The target is a Spiroplasmavirus-related protein from Spiroplasma.

Target sequence: MNRYLESLKLKVNISTYALIIYEDLFGSYGELLNKLEKDKYEFSFILKLLFSFSKAADENQFKDFKEFCQKITFKEITENVNEINNLIMEFVGASVNDKNLQEYGELTKK

Starting minibinder sequence: QEELEEAEEMEARLASEQRERRKLVKEAKEGASSSGDGKELYRKLKIELAFVNIWLAAVRAYREELEEEEEQ

Folding the sequences together gives this model.
């Protein structure tokens, strides 16, 4: 389902298609998760995921990842943490039906 | 300045979220010893905590940059 992030003026889609795009461009999603689990994380992981979501929604929003990073500034990303992180958490956590996690998700939502 | 105050507020919120998620990870680790469901929850909570750690580091760097600009 396509969504529009008003603060970033960005169309996004967090579907299986976004996963395919991520893996085509950046490598194994499973390896990304393994690195995160082992505290081997980079800020670029957020940018790569967000770009993949944007390309899944509209292939023509950005020419490539370089253009995405040039047009979506560090300031814009850090000023919109909640909106972006909620999207990422939904993408990563969509397969888990855990009551404790669902309760935590409710507490961190608006 | 408003930008600095907003960054400080976001940093404080992320630091609080980090503390809460560290507690959840610790509790999940204690429950993970004997069940596959517990191990999967533990893994998921660690990954989510990693993202909060990334965000906190980024916002701190941004806040420090804003403070340096005001000193000049």
């Amino acid at each position: 389902m396509n969504r529009y992030l008003e603060s970033l003026k960005l169309k996004v889609n967090i579907s299986t298609y976004a996963l395919i795009i991520y893996e085509d461009l950046f490598g194994s999603y499973g390896e990304l998760l393994n690195k995160l689990e082992k505290d081997k994380y980079e800020f670029s992981f957020i940018l790569k995921l967000l770009f993949s979501f944007s390309k899944a929604a509209d292939e023509n929003q950005f020419k490539d990842f370089k253009e995405f990073c040039q047009k979506i500034t560090f300031k814009e990303i850090t000023e919109n943490v909640n909106e972006i992180n909620n999207l990422i958490m939904e993408f990563v956590g969509a397969s888990v039906n855990d009551k404790n996690l669902q309760e935590y998700g409710e507490l961190t939502k608006k | 300045q408003e930008e600095l105050e907003e960054a400080e507020e976001m940093e404080a919120r992320l630091a609080s979220e980090q503390r809460e998620r560290r507690k959840l990870v610790k509790e999940a680790k204690e429950g993970a010893s004997s069940s596959g469901d517990g191990k999967e929850l533990y893994r998921k909570l660690k990954i989510e905590l990693a993202f909060v750690n990334i965000w906190l580091a980024a916002v701190r760097a941004y806040r420090e940059e804003l403070e340096e600009e005001e000193e000049q």

All structures and changes in binding described here are computational predictions rather than measurements.

## Step 1: E17W/R21E/L24F

E17W/R21E/L24F is expected to leave binding about the same, so the starting design remains the current lead. These positions on the binder's first helix hardly reach the target. W17 only grazes target N82 and N85, and neither E21 nor F24 finds a lasting partner.

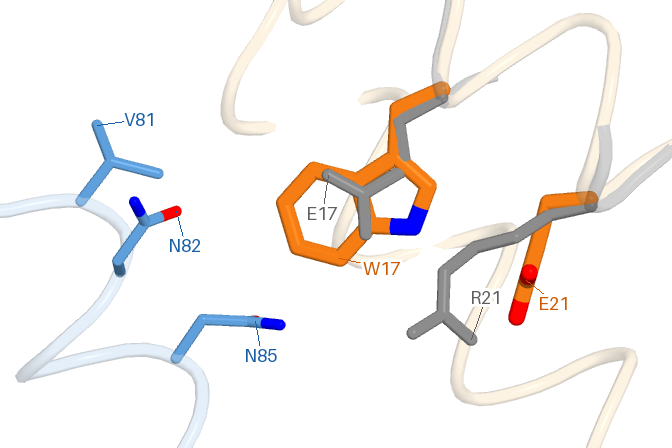
E17W/R21E near target N82 and N85, with the old binder overlaid on the new pose, old side chains gray, new ones orange and target residues blue. Throughout, dashed lines are the polar contacts of just the one model drawn; the text counts only contacts that most of the models share.

## Step 2: L41H/W55M/V59N

L41H/W55M/V59N, on the second helix, is expected to be a much weaker binder and is discarded. Binder W55 lies against target I46, I77, V81 and I84 and hydrogen bonds to N85. Methionine, smaller and lacking the indole NH, loses I77 and N85. This probably explains the decline, since the other mutated positions make little or no contact.

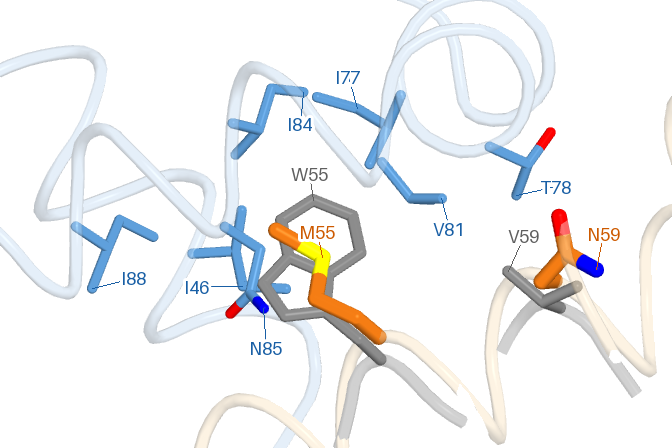
W55M/V59N among target I46, I77, V81, I84 and N85.

## Step 3: R13Q/K44M

R13Q/K44M is expected to be a stronger binder and becomes the current lead. Binder Q13 preserves the hydrogen bond to target N82, while position 44 shifts from target L101 to V92, G93 and V96. Binder F51 also gains target M89. An uncharged residue at 44 plausibly suits its nonpolar surroundings, although neither mutation is tested alone.

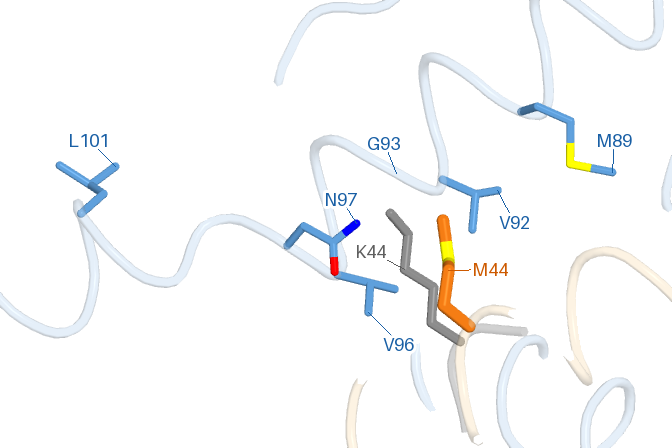
K44M beside target V92, G93, V96 and L101.

## Step 4: L14Y/M44W/Y62A

With L14Y/M44W/Y62A, predicted binding is essentially unchanged, and the current lead stands. Binder W44 covers the same patch as methionine, and Y14 adds a hydrogen bond to target N82. Shortening binder Y62 gives up target F74 and K75, so gains and losses may cancel.

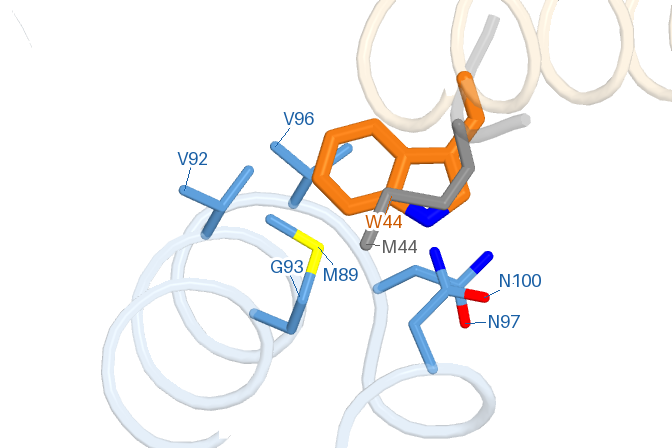
M44W beside target V92, G93 and V96.

## Step 5: E3V/K46S/I54R

A much weaker binder is expected from E3V/K46S/I54R, which is dropped. Binder I54 sits among target Y41, E42, F43 and I46, whereas arginine retains only the aromatic partners and brings charge into a largely hydrophobic site. The other mutations remove salt bridges to target K75 and E37, so the cost may be shared.

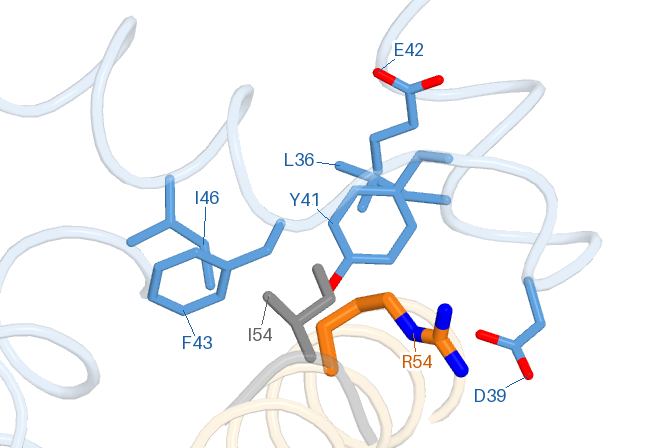
I54R among target Y41, E42, F43 and I46.

## Step 6: M44Q/I54T/A58V

M44Q/I54T/A58V is expected to bind about as well as the current lead and is not adopted. Binder T54, branched like isoleucine, keeps target Y41 and I46, and V58 keeps target F43 and F74. Binder Q44 makes only glancing contact, a loss perhaps offset by a new hydrogen bond from binder N53 to target D39.

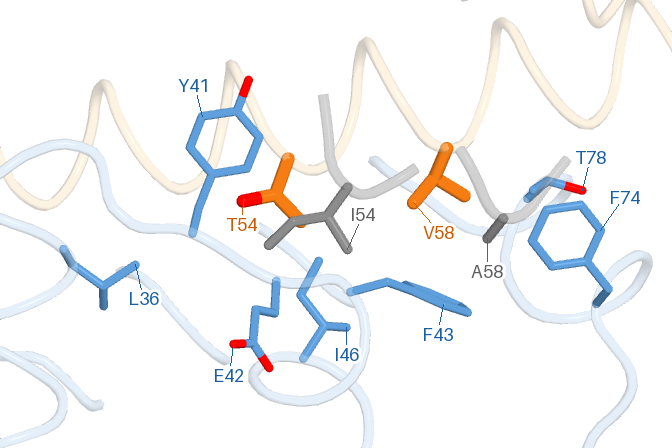
I54T/A58V beside target Y41, F43, I46 and F74.

## Step 7: M10I/D37S/A61L

M10I/D37S/A61L makes no clear difference to predicted binding, and the current lead is retained. Binder position 10 trades target V81 for E79, and position 37 loses its salt bridge to target K99, suggesting that neither original contact is essential. Binder L61 finds no stable partner here.

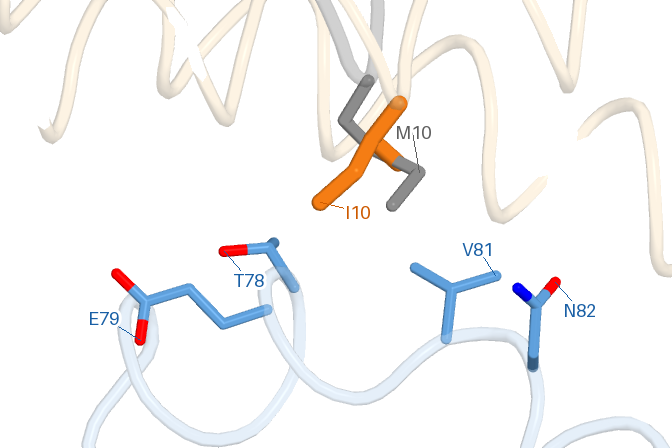
M10I near target E79 and V81.

## Step 8: E3Q/E40T/K46R

E3Q/E40T/K46R is expected to be a comparable binder and is set aside. Binder R46 keeps the positive charge, moving the salt bridge from target E37 to D39 while hydrogen bonding to the E37 backbone. Binder Q3 gives up the salt bridge to target K75 with no evident net cost.

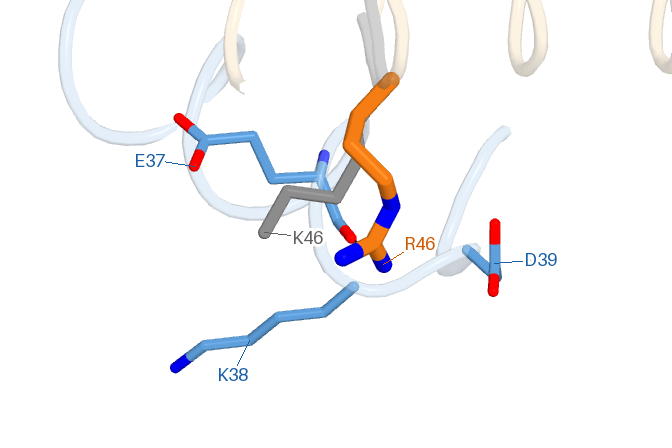
K46R beside target E37, K38 and D39.

## Step 9: D37T/E40M/E65D

Predicted binding stays level with D37T/E40M/E65D, so nothing is carried forward. Binder M40 gains contact with target N100, while T37 loses the salt bridge to target K99. Neither acidic residue at binder position 65 engages the target consistently.

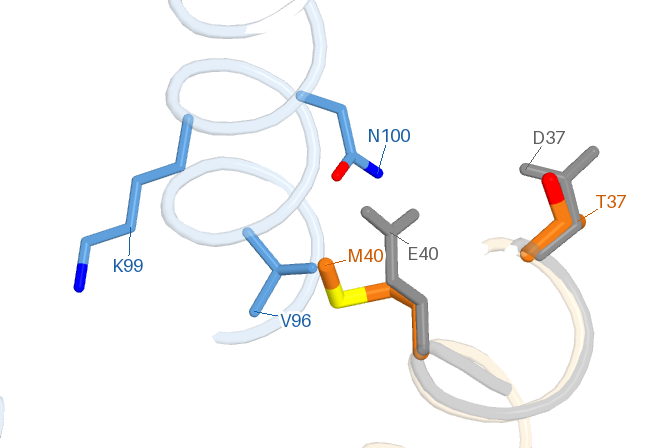
D37T/E40M near target V96, K99 and N100.

## Step 10: E3Y/A50Y/A58Y

E3Y/A50Y/A58Y is expected to be a far weaker binder and is rejected. Binder Y50 and Y58 add hydrogen bonds to the target backbone at E37 and F74, but position 50 loses target Y41, and the salt bridges of binder E3 and K46 disappear. The alanines already touch the target, so large rings probably crowd the interface and displace their neighbors.

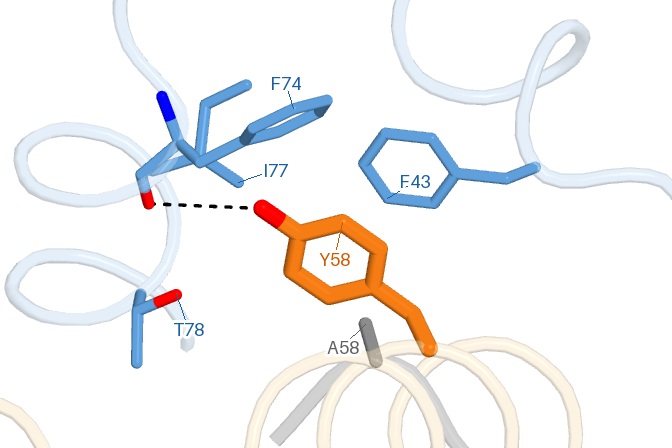
A58Y among target F43, F74, I77 and T78.

## Step 11: E3W/R43K/I47E

E3W/R43K/I47E is also expected to be a much weaker binder and is not kept. The variant cannot be placed reliably, so only the old contacts offer clues. Binder I47 rests against target L33, L36 and E37, where glutamate would likely bury a negative charge beside another. R43K may also disturb the bonds to target N34 and E37.

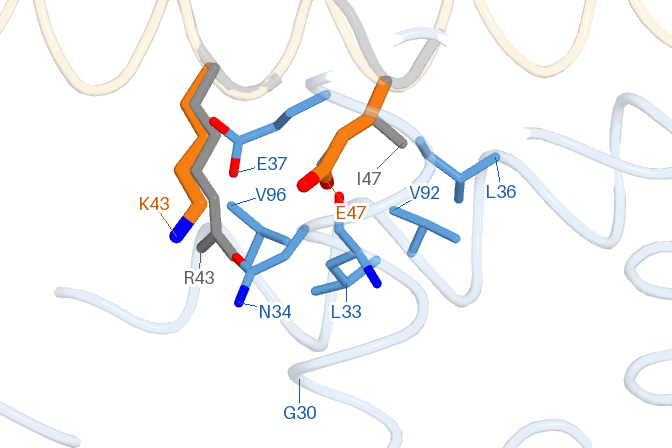
R43K/I47E overlaid on the earlier design's pose, near target L33, N34, L36 and E37.

## Step 12: E6R/E40Q/A61L

A stronger binder is expected from E6R/E40Q/A61L, which becomes the current lead. Previously idle binder positions now engage: R6 forms a salt bridge with target E79, Q40 hydrogen bonds to target N100, and L61 meets target F74. A61L brought no net gain in step 7, which hints that its companions matter here.

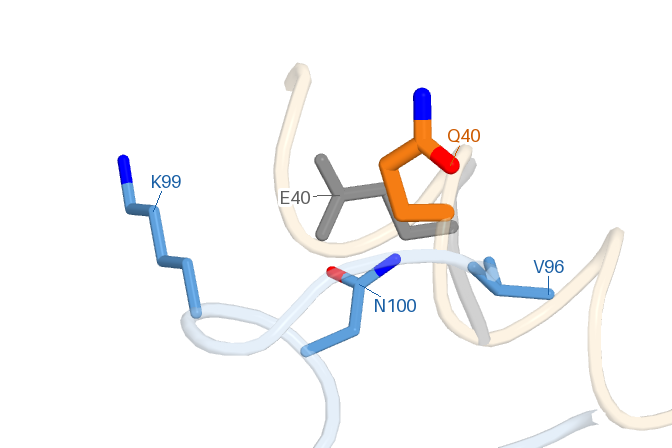
E40Q near target V96, K99 and N100.

## Step 13: K46A/F51Y/Y62F

K46A/F51Y/Y62F is expected to be a far weaker binder, leaving the current lead in place. No reliable complex emerges. Binder F51 normally occupies a hydrophobic pocket formed by target L36, I46, L49, I88 and M89, where a hydroxyl may be costly to bury. The other mutations remove the groups that bond to target E37 and E79.

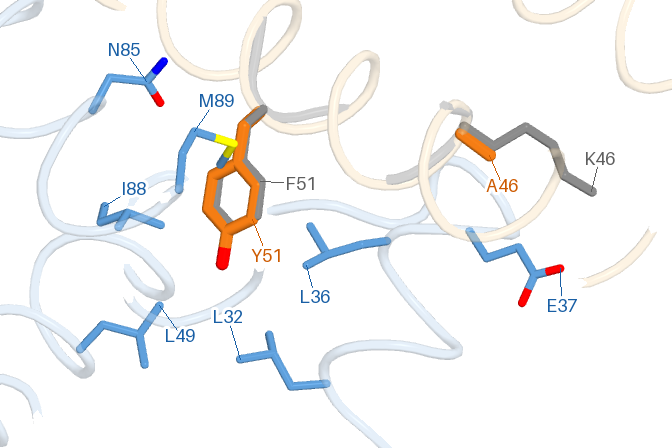
K46A/F51Y near target L36, E37, L49 and I88.

## Step 14: E3F/E48F/F51W

For E3F/E48F/F51W, the expectation is a much weaker binder, and the mutations are discarded. The contacts alone do not explain this: binder W51 keeps its pocket partners and adds target F45, while F48 adds target V92 and Y104. The larger ring may strain the pocket, and binder I54 does lose target E42.

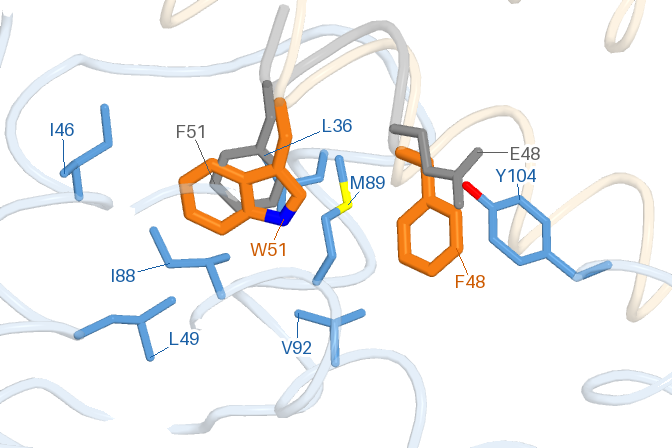
E48F/F51W among target L36, I46, L49, M89 and Y104.

## Step 15: L41K/F51R

L41K/F51R is expected to be a far weaker binder and is dropped. Its position on the target is uncertain. Since binder L41 makes no lasting contact, the likelier cause is F51R, which would put a charge into the hydrophobic pocket.

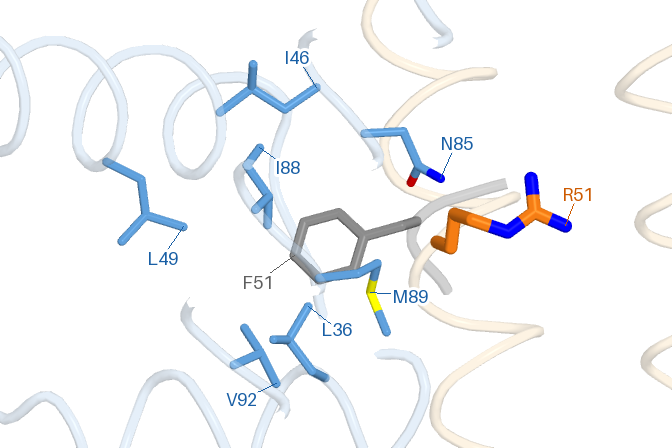
F51R among target L36, I46, L49, I88 and M89.

## Step 16: M44W/I54N/Y62Q

M44W/I54N/Y62Q is expected to be a weaker binder, and the current lead holds. Binder N54 hydrogen bonds to the backbone of target E42 but loses F43 and I46, while Q62 loses the hydrogen bond to target E79. Because step 4 tolerated M44W and the removal of Y62, lost hydrophobic contact at 54 is the most plausible cause.

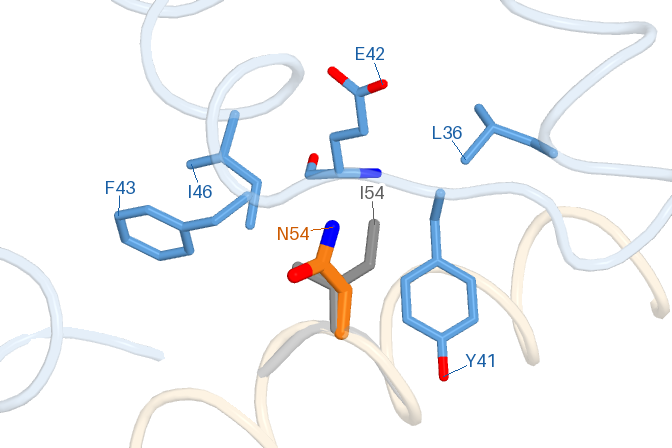
I54N among target Y41, E42, F43 and I46.

## Step 17: G38A/Y62R/E65M

G38A/Y62R/E65M is expected to be a stronger binder and takes over as the current lead. Binder M65 settles against target F74, which glutamate only brushed. Binder R62 keeps target F74, K75 and T78, despite losing E79 and sharing the charge of K75. Binder A38 has no regular partner but may stabilize its helix. The individual contributions remain unresolved.

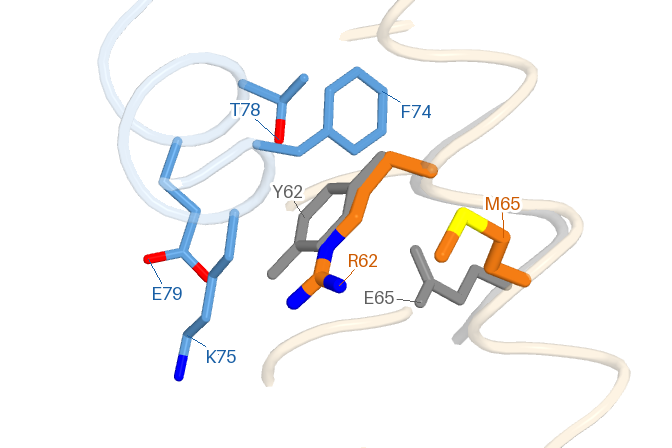
Y62R/E65M beside target F74, K75, T78 and E79.

## Step 18: L14D/A50P/I54N

A much weaker binder is expected from L14D/A50P/I54N, which is rejected. No dependable structure is obtained, but each mutation is a plausible liability. Proline may distort the binder's second helix, aspartate replaces a hydrophobic contact with target V81, and I54N already accompanied a decline in step 16.

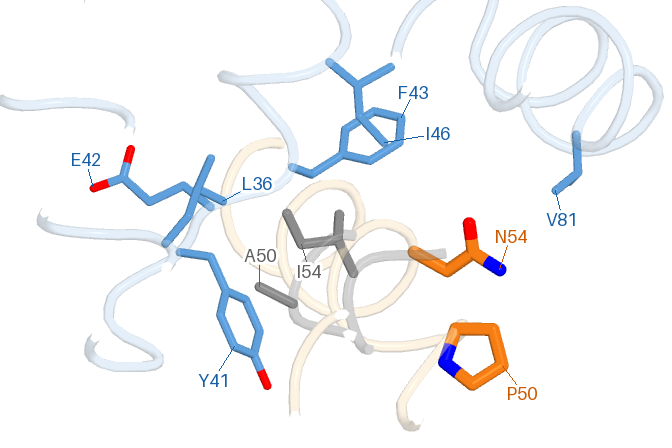
A50P/I54N overlaid on the earlier design's pose, near target L36, Y41, F43 and I46.

## What the predictions favor

The best design comes from step 17 and combines R13Q/K44M, E6R/E40Q/A61L and G38A/Y62R/E65M. It is expected to be a much stronger binder than the starting design.

Final sequence: QEELERAEEMEAQLASEQRERRKLVKEAKEGASSSGDAKQLYRMLKIELAFVNIWLAAVRLRREMLEEEEEQ

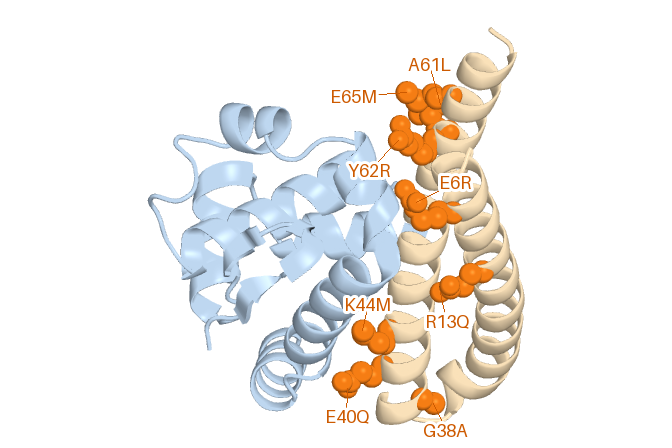
The final complex, with the target pale blue, the binder pale orange and side chains that differ from the start as orange spheres.

The predictions favor preserving the hydrophobic face of the binder's second helix: I47 against target L33 and L36, F51 in the pocket around target L49 and I88, I54 against target F43 and I46, and W55 reaching target I77 and N85. Binder positions 50 and 58 appear to need small side chains, with valine tolerated at 58. Basic residues at binder 43 and 46 complement target E37.

The predicted gains arise around this core, although always from grouped mutations. They favor an uncharged residue such as methionine at binder 44, hydrophobic residues at 61 and 65 beside target F74, a positive charge at 6 facing target E79, and hydrogen-bonding glutamines at 13 and 40.

The predictions disfavor charge at binder 47, 51 or 54, asparagine at 54, methionine at 55, proline at 50, and added aromatic bulk at 50, 51 or 58. Extra contacts do not appear to compensate for disturbing the fit of the core.